Interviewer: The target is a cupin domain-containing protein from Micrococcaceae, annotated as an (S)-ureidoglycine aminohydrolase.

Its sequence, possibly one domain of the protein, is: MTYDIGRLAEAEFQPFPHPADPSKSAGEFAWIRQGKAQFWRGTQDTMPQVAPYPFARAEIIHVIEGAVDIEMPDGEVIHLGVGDVGAFDQNIDTTWTFTFPFTKLSVFPEDDA

The starting minibinder, 87 residues long, is: GLTKEELEKKLREDARKFLKSKGIKVAKIYAEFIPKARLAILGVVAEDRLTNEEKRELHRVIMNVLREEVDKPVQLMVYYYYEPKKN

Structure prediction before any mutation:
């Protein structure tokens, strides 16, 4: 395939299993390009408002809806609202506080090992 | 090949074996394989903090298992949670 198009209104979201308790969900996701780009969304019904967010992969985040406050390991708090973009290295341990409903585009710029 | 459940069990077992070999105490390990999304998720709840090199090594170990056991490319996400035991 030479291109992949994500249209938020038509995206086929599926539950994202919570990595610390697979019987629960951690929002919903839809790949735009497998392993490289996805939509992710959460609501107060699918996510706790405050959650640990260990970055499993290096990730570029573009907020589409809602907002998030991200507490970094050094104690700095970064606010991302609609239109904001952040880039985060793999394995950074953060804590997120959501303003729901929350939707982001996530891009994973590095290939798997 | 392995069923979803057999693959998930193997991922948990191999992750625990690797972590034990490094002297890293773990409380829980979770694994979920989502075939439709071609995604594997590993959740590691550790009592000791892993170094970045240990995290990269575990990622490689688990990716090798996925490459051997699944005939189509699969993406891997490994989430590390640090929950030290209270003294």

What is the site like?

Designer: It spans strands and loops rich in prolines and aromatic rings, along with polar residues such as the target's Gln34, Arg57, Asn91 and Asp112. Every structure and mutation effect here is computed rather than measured.

Interviewer: Each round is compared with the parent, the best design so far. What do Gln75Asn and Tyr81Lys do in the binder's third strand?

Designer: Predicted affinity decreases sharply, and the binder cannot be placed reliably. In the parent, Gln75 hydrogen-bonds to the target's Arg57, while Tyr81 lies against its Pro19, Ala20, Pro52 and Pro54. Lysine probably suits that nonpolar patch poorly, though either mutation could be responsible.

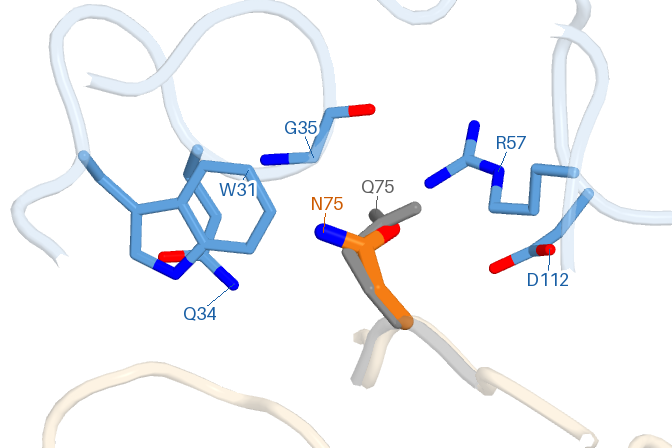
Gln75Asn is overlaid on the parent's pose near target Gly35 and Arg57, with the old side chain gray, the new one orange and target residues blue. These views use one predicted model apiece and draw its polar contacts as dashes; a bond that most other predictions lack is treated as absent in the text.

Interviewer: What about Gln75Lys with Leu76Tyr?

Designer: The pair is predicted to destabilize the complex greatly, leaving no trustworthy arrangement. Lysine may be repelled by the target's Arg57, and tyrosine may disturb the backbone hydrogen bond from binder Leu76 to target Asp112.

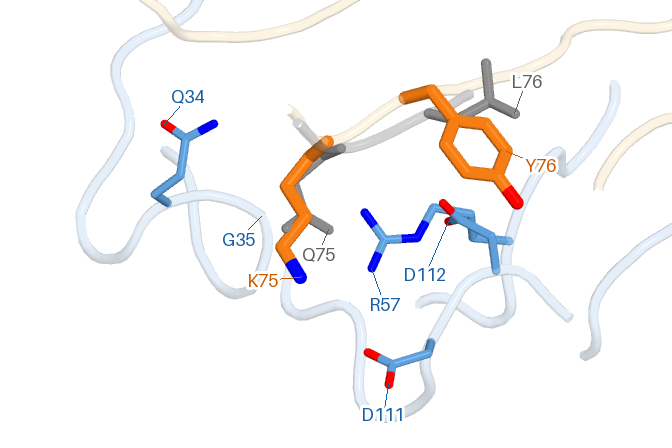
Gln75Lys and Leu76Tyr are shown with target Gly35, Arg57 and Asp112.

Interviewer: And Ile34Leu in the first strand, with Tyr80Val in the third?

Designer: Predicted affinity increases, and this becomes the parent. Leucine meets the target's Pro17 and Phe29 as isoleucine does, and position 80 only grazes the target either way. The contacts don't explain the gain.

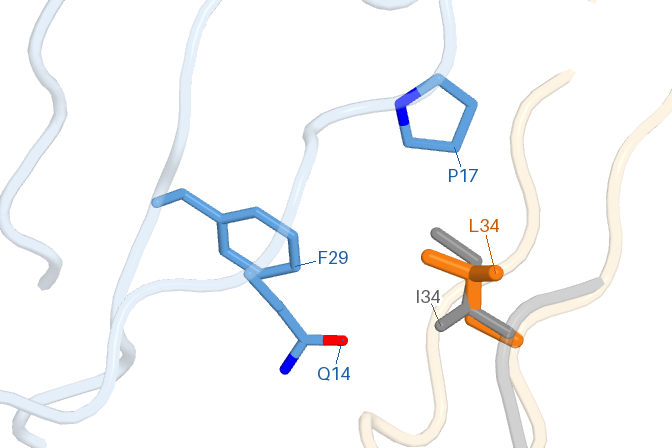
Ile34Leu is shown beside target Pro17 and Phe29.

Interviewer: How do Arg56Trp, in the second helix, and Leu76Phe fare?

Designer: They are expected to hurt badly, and no reliable binding mode emerges. Both original residues have little contact with the target in this parent, so the bulky rings may instead disrupt the binder's own packing.

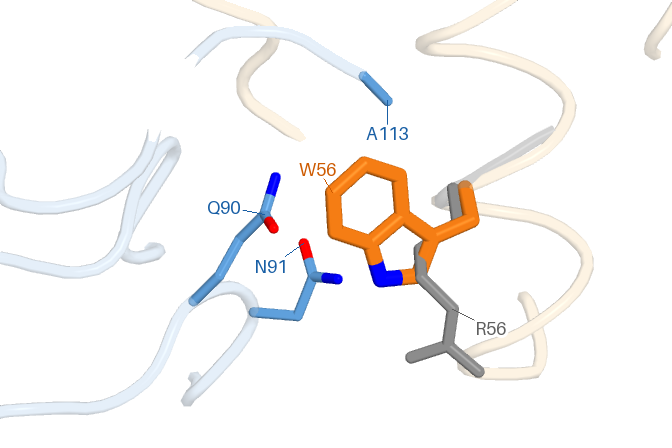
Arg56Trp is overlaid on the parent's pose near target Gln90 and Asn91.

Interviewer: What follows from Arg38Tyr, in the second strand, with Gln75Thr?

Designer: These are predicted to stabilize the complex, and both carry forward. Position 38 keeps its backbone hydrogen bond to target Gln34. Thr75 trades the bond to target Arg57 for one to Gln34 and adds contact with Trp31. A short, branched polar residue may fit well there, but its contribution isn't isolated.

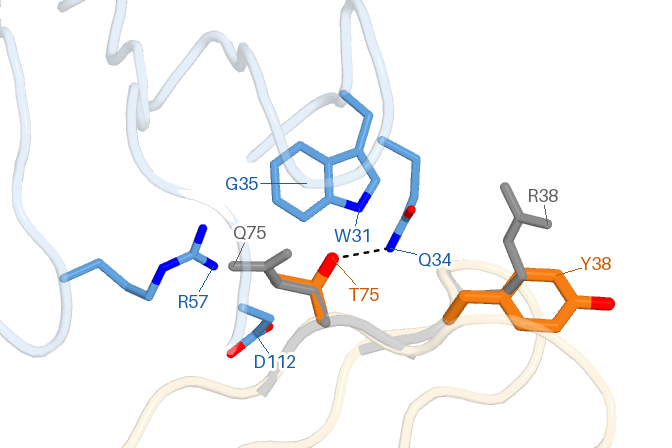
Gln75Thr and Arg38Tyr appear with target Trp31, Gln34 and Arg57.

Interviewer: What does Tyr30Ala do alone, in the first strand?

Designer: It is expected to help, and joins the parent. The tyrosine rests against target Pro19 and Pro22, whereas alanine meets Ala20 and Pro22. Binder Glu32 also gains target Pro22, and binder Leu39 gains Trp31. Removing the ring plausibly lets the surfaces settle together.

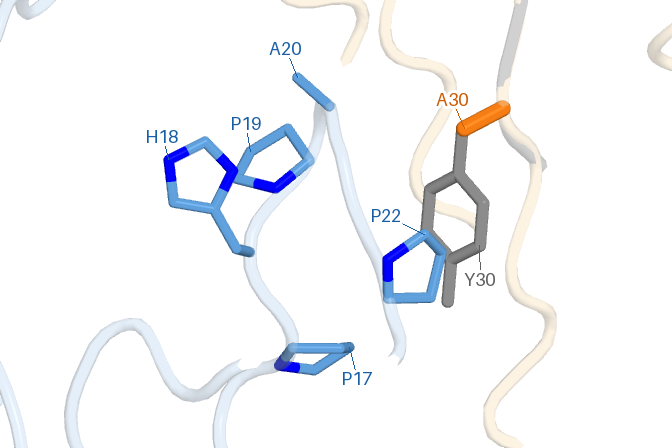
Tyr30Ala is shown with target Pro19, Ala20 and Pro22.

Interviewer: And Arg67Lys in the second helix, with Tyr79Phe in the third strand?

Designer: Predicted affinity is about the same, so the parent stays. Lysine loses arginine's hydrogen bond to the target's Ala113 backbone. Phenylalanine retains target Phe16, Pro19, Pro54 and Ala56 and adds Tyr53, suggesting that the ring matters more than the hydroxyl.

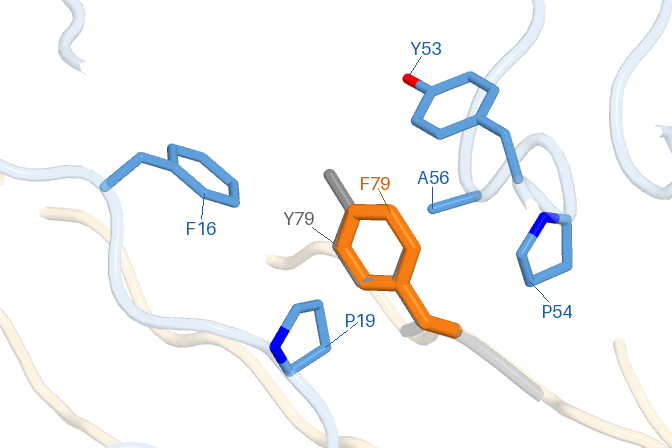
Tyr79Phe appears among target Phe16, Pro19, Tyr53 and Pro54.

Interviewer: What about Ile41Phe and Met77Gln, in the second and third strands?

Designer: Predicted affinity decreases steeply. Position 41 loses target Pro19. Gln77 hydrogen-bonds to target Arg57 but gives up methionine's contacts with Ala56 and Phe108. Binder Thr75, Tyr79 and Tyr81 lose contacts too, so the pair seems to loosen the nonpolar packing broadly.

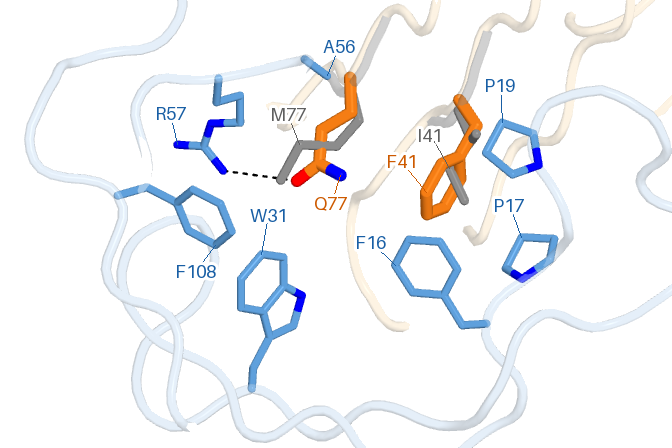
Met77Gln and Ile41Phe are shown with target Phe16, Pro19, Arg57 and Phe108.

Interviewer: How does Leu34Glu with Thr75Trp compare?

Designer: It is expected to hurt. Glutamate loses leucine's contact with target Phe29, a poor partner for a charge. Tryptophan reaches target Arg57 and Phe108 but drops the hydrogen bond to Gln34, and binder Ala37 loses its backbone bond to target Trp31. The added contacts apparently don't compensate.

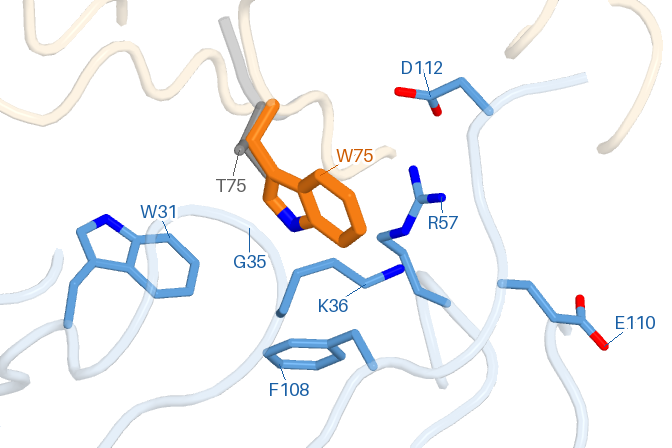
Thr75Trp appears with target Trp31, Gly35, Arg57 and Phe108.

Interviewer: And Leu34Ile with Met77Thr?

Designer: Little change in affinity is predicted, and neither is kept. Isoleucine preserves contact with target Pro17 and Phe29. Threonine keeps target Arg57 but loses Ala56 and Phe108, while binder Asn52 gains a hydrogen bond to target Asn91. Methionine therefore looks replaceable, at least in this pairing.

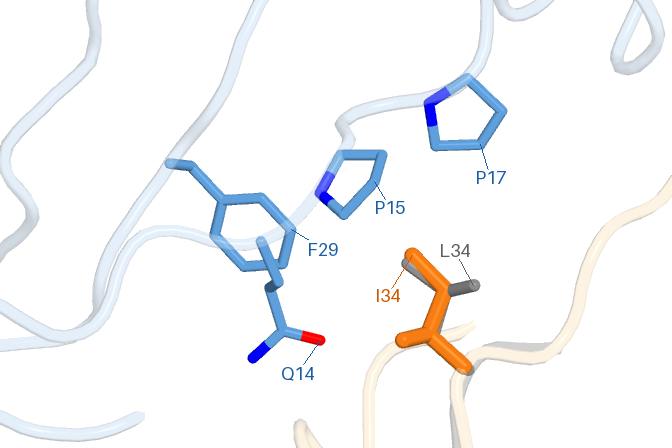
Leu34Ile is shown beside target Pro17 and Phe29.

Interviewer: What happens with Leu39Val in the second strand and Val74Lys in a loop?

Designer: A large destabilization is predicted, with no dependable placement of the binder. The parent's Leu39 lies against target Phe29 and Trp31, which the shorter valine may not reach. Val74 hardly meets the target, but a charge there could also contribute.

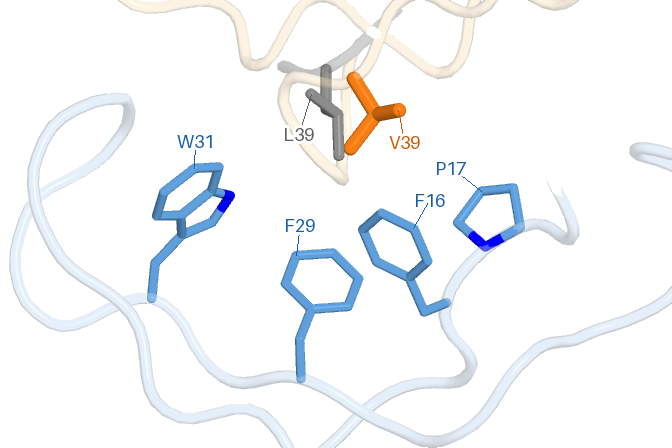
Leu39Val appears with target Phe16, Phe29 and Trp31.

Interviewer: What about Tyr38Thr and Gly43Phe, both in the second strand?

Designer: Predicted affinity decreases. Threonine keeps the contacts with target Gln34. Phenylalanine covers target Pro17, His18 and Pro19, where glycine only brushes Pro19, but binder Ile41 and Tyr79 both lose that proline. The new ring may wedge them away.

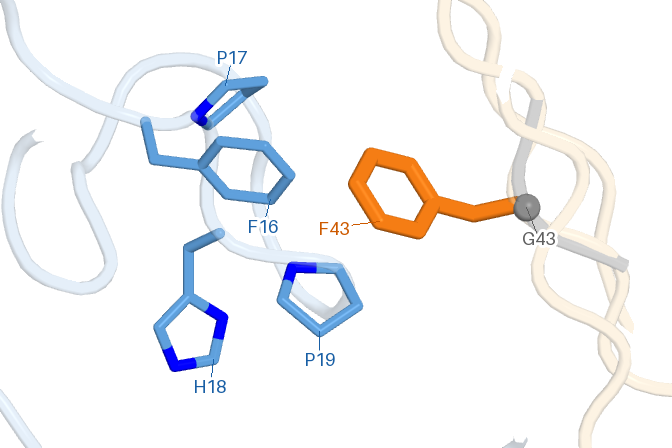
Gly43Phe is shown with target Pro17, His18 and Pro19.

Interviewer: And Tyr38Phe by itself?

Designer: It is expected neither to help nor to hurt, so tyrosine stays. The backbone hydrogen bond and packing with target Gln34 persist, and the hydroxyl appears dispensable.

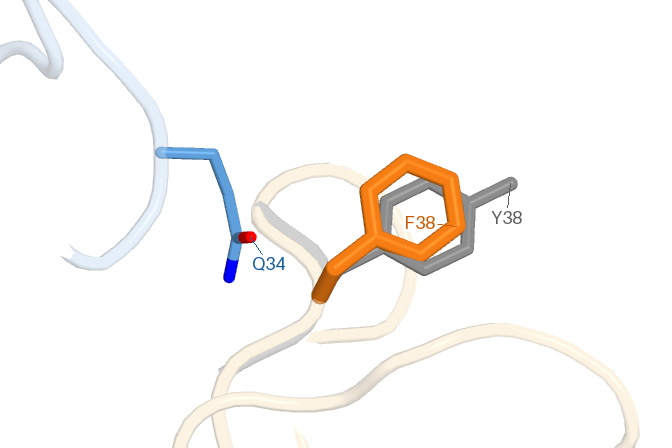
Tyr38Phe is shown beside target Gln34.

Interviewer: What do Glu32Thr in the first strand and Lys55Leu in the second helix do?

Designer: Together they increase predicted affinity, giving a new parent. Thr32 keeps target Pro17 but loses Pro22. Leu55 gives up lysine's salt bridge to target Asp93 and rests against Gln90 as well as Asn91. Binder Leu50 and Asn52 gain hydrogen bonds to that asparagine, and the backbones of binder Gly43 and target Pro19 form another. These may outweigh the lost salt bridge, though neither mutation can be credited alone.

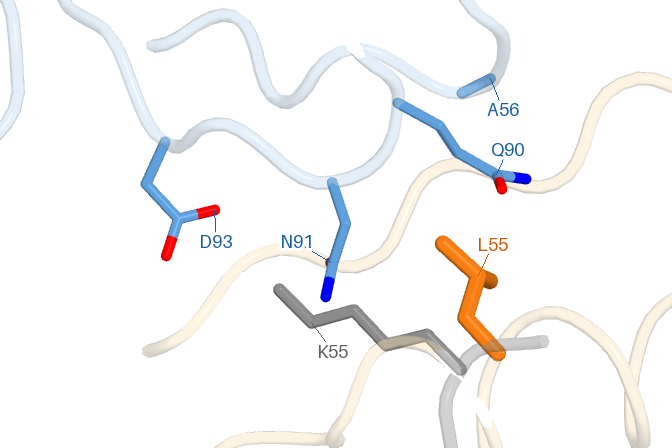
Lys55Leu appears with target Gln90, Asn91 and Asp93.

Interviewer: How does the round with Ala30Ile and Tyr81Leu go?

Designer: The pair is predicted to destabilize the complex severely. Isoleucine adds contact with target Pro19, but leucine loses the tyrosine's reach to His18 and Pro19, and binder Gly43 loses its backbone bond. Crowding at position 30, the missing ring at 81, or both could explain it.

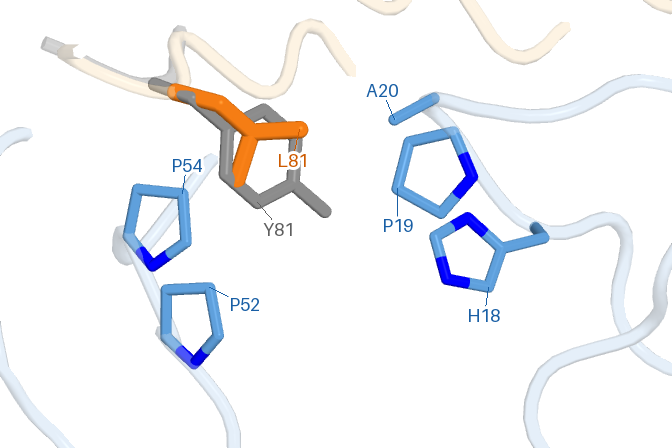
Tyr81Leu is shown among target His18, Pro19, Pro52 and Pro54.

Interviewer: What about Met77Asp with Tyr79Met?

Designer: They are expected to hurt. Aspartate forms a salt bridge with target Arg57 but loses Ala56 and Phe108, while Met79 loses target Phe16. The charge pair apparently doesn't repay the lost nonpolar contact.

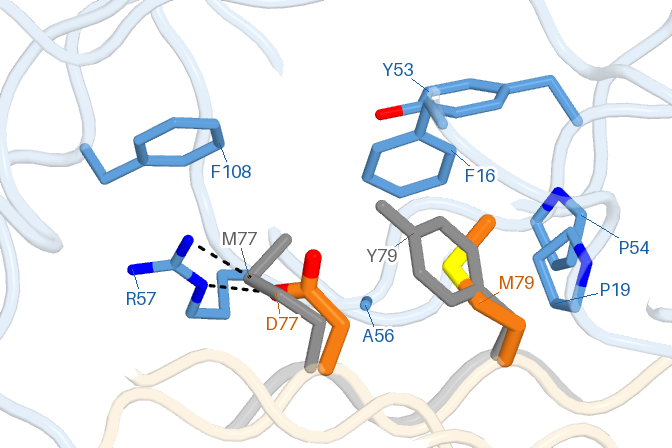
Tyr79Met and Met77Asp appear with target Phe16, Ala56, Arg57 and Phe108.

Interviewer: And Tyr79Met paired with the loop mutation Pro73His?

Designer: Predicted affinity decreases here too. Position 73 keeps its backbone hydrogen bond to target Gln34, while Met79 again misses target Phe16. The repetition points to a preference for a ring at 79, although Tyr79Met never appears alone.

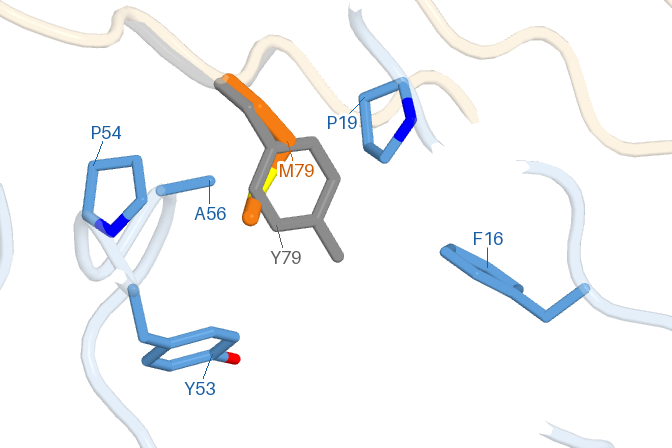
Tyr79Met is shown with target Phe16, Pro19, Tyr53 and Pro54.

Interviewer: What do the loop mutations Arg49Lys and Val74Ser do?

Designer: They leave predicted affinity essentially unchanged, and the parent stands. Lysine preserves the salt bridge to target Asp93 and adds hydrogen bonds to Asn91, while binder Tyr38 loses its backbone bond to target Gln34. Position 74 remains peripheral.

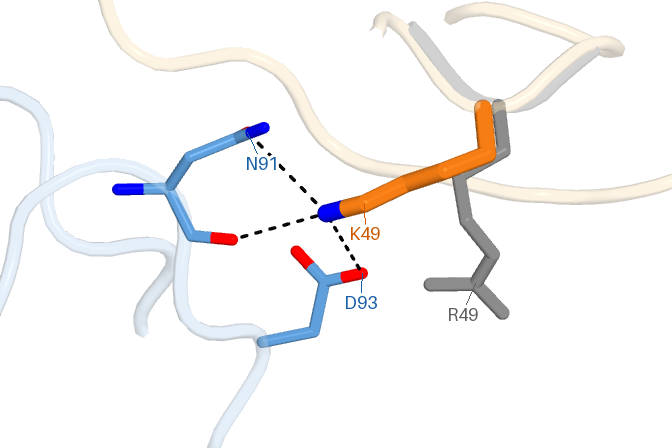
Arg49Lys appears beside target Asn91 and Asp93.

Interviewer: Which design is best overall?

Designer: The one carrying Tyr30Ala, Glu32Thr, Ile34Leu, Arg38Tyr, Lys55Leu, Gln75Thr and Tyr80Val. Its interface is confidently modelled, and its predicted affinity is far above the starting design's.

Its sequence is: GLTKEELEKKLREDARKFLKSKGIKVAKIAATFLPKAYLAILGVVAEDRLTNEELRELHRVIMNVLREEVDKPVTLMVYVYYEPKKN

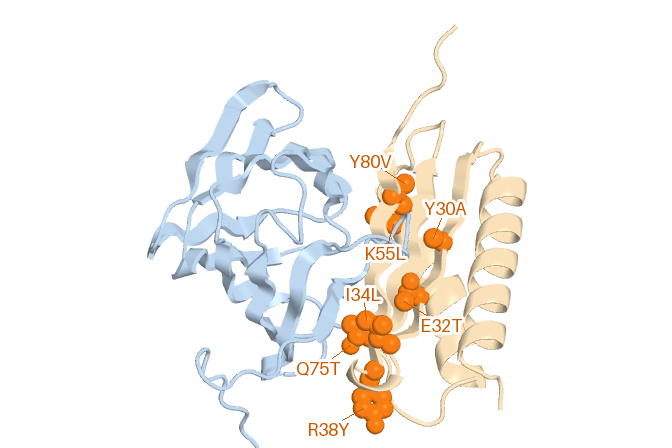
The final complex shows the target in pale blue and the binder in pale orange, with side chains that differ from the start as orange spheres.

Interviewer: So what does this target want from a binder?

Designer: The predictions favor a nonpolar sheet face laid over the target's prolines and aromatic rings. On the binder, that means leucine or isoleucine at 34, Leu39 and Ile41, covering the target's Phe16, Pro17, Phe29 and Trp31. It also means tyrosine or phenylalanine at 79 and tyrosine at 81, against the target's Pro19 and Pro54. Binder position 30 does best small, 75 suits threonine, and 77 accepts methionine or threonine.

Around that face, they favor a positive residue at binder position 49 for target Asp93, Leu55 together with Thr32, and hydrogen bonds to the target's Gln34, Asn91 and Asp112. The things to avoid, with the caution that each comes from paired mutations, are aromatic rings at binder positions 41, 43, 56, 75 and 76, charges at 34, 74, 75, 77 and 81, a shorter side chain at 39, and loss of the ring at 79 or 81.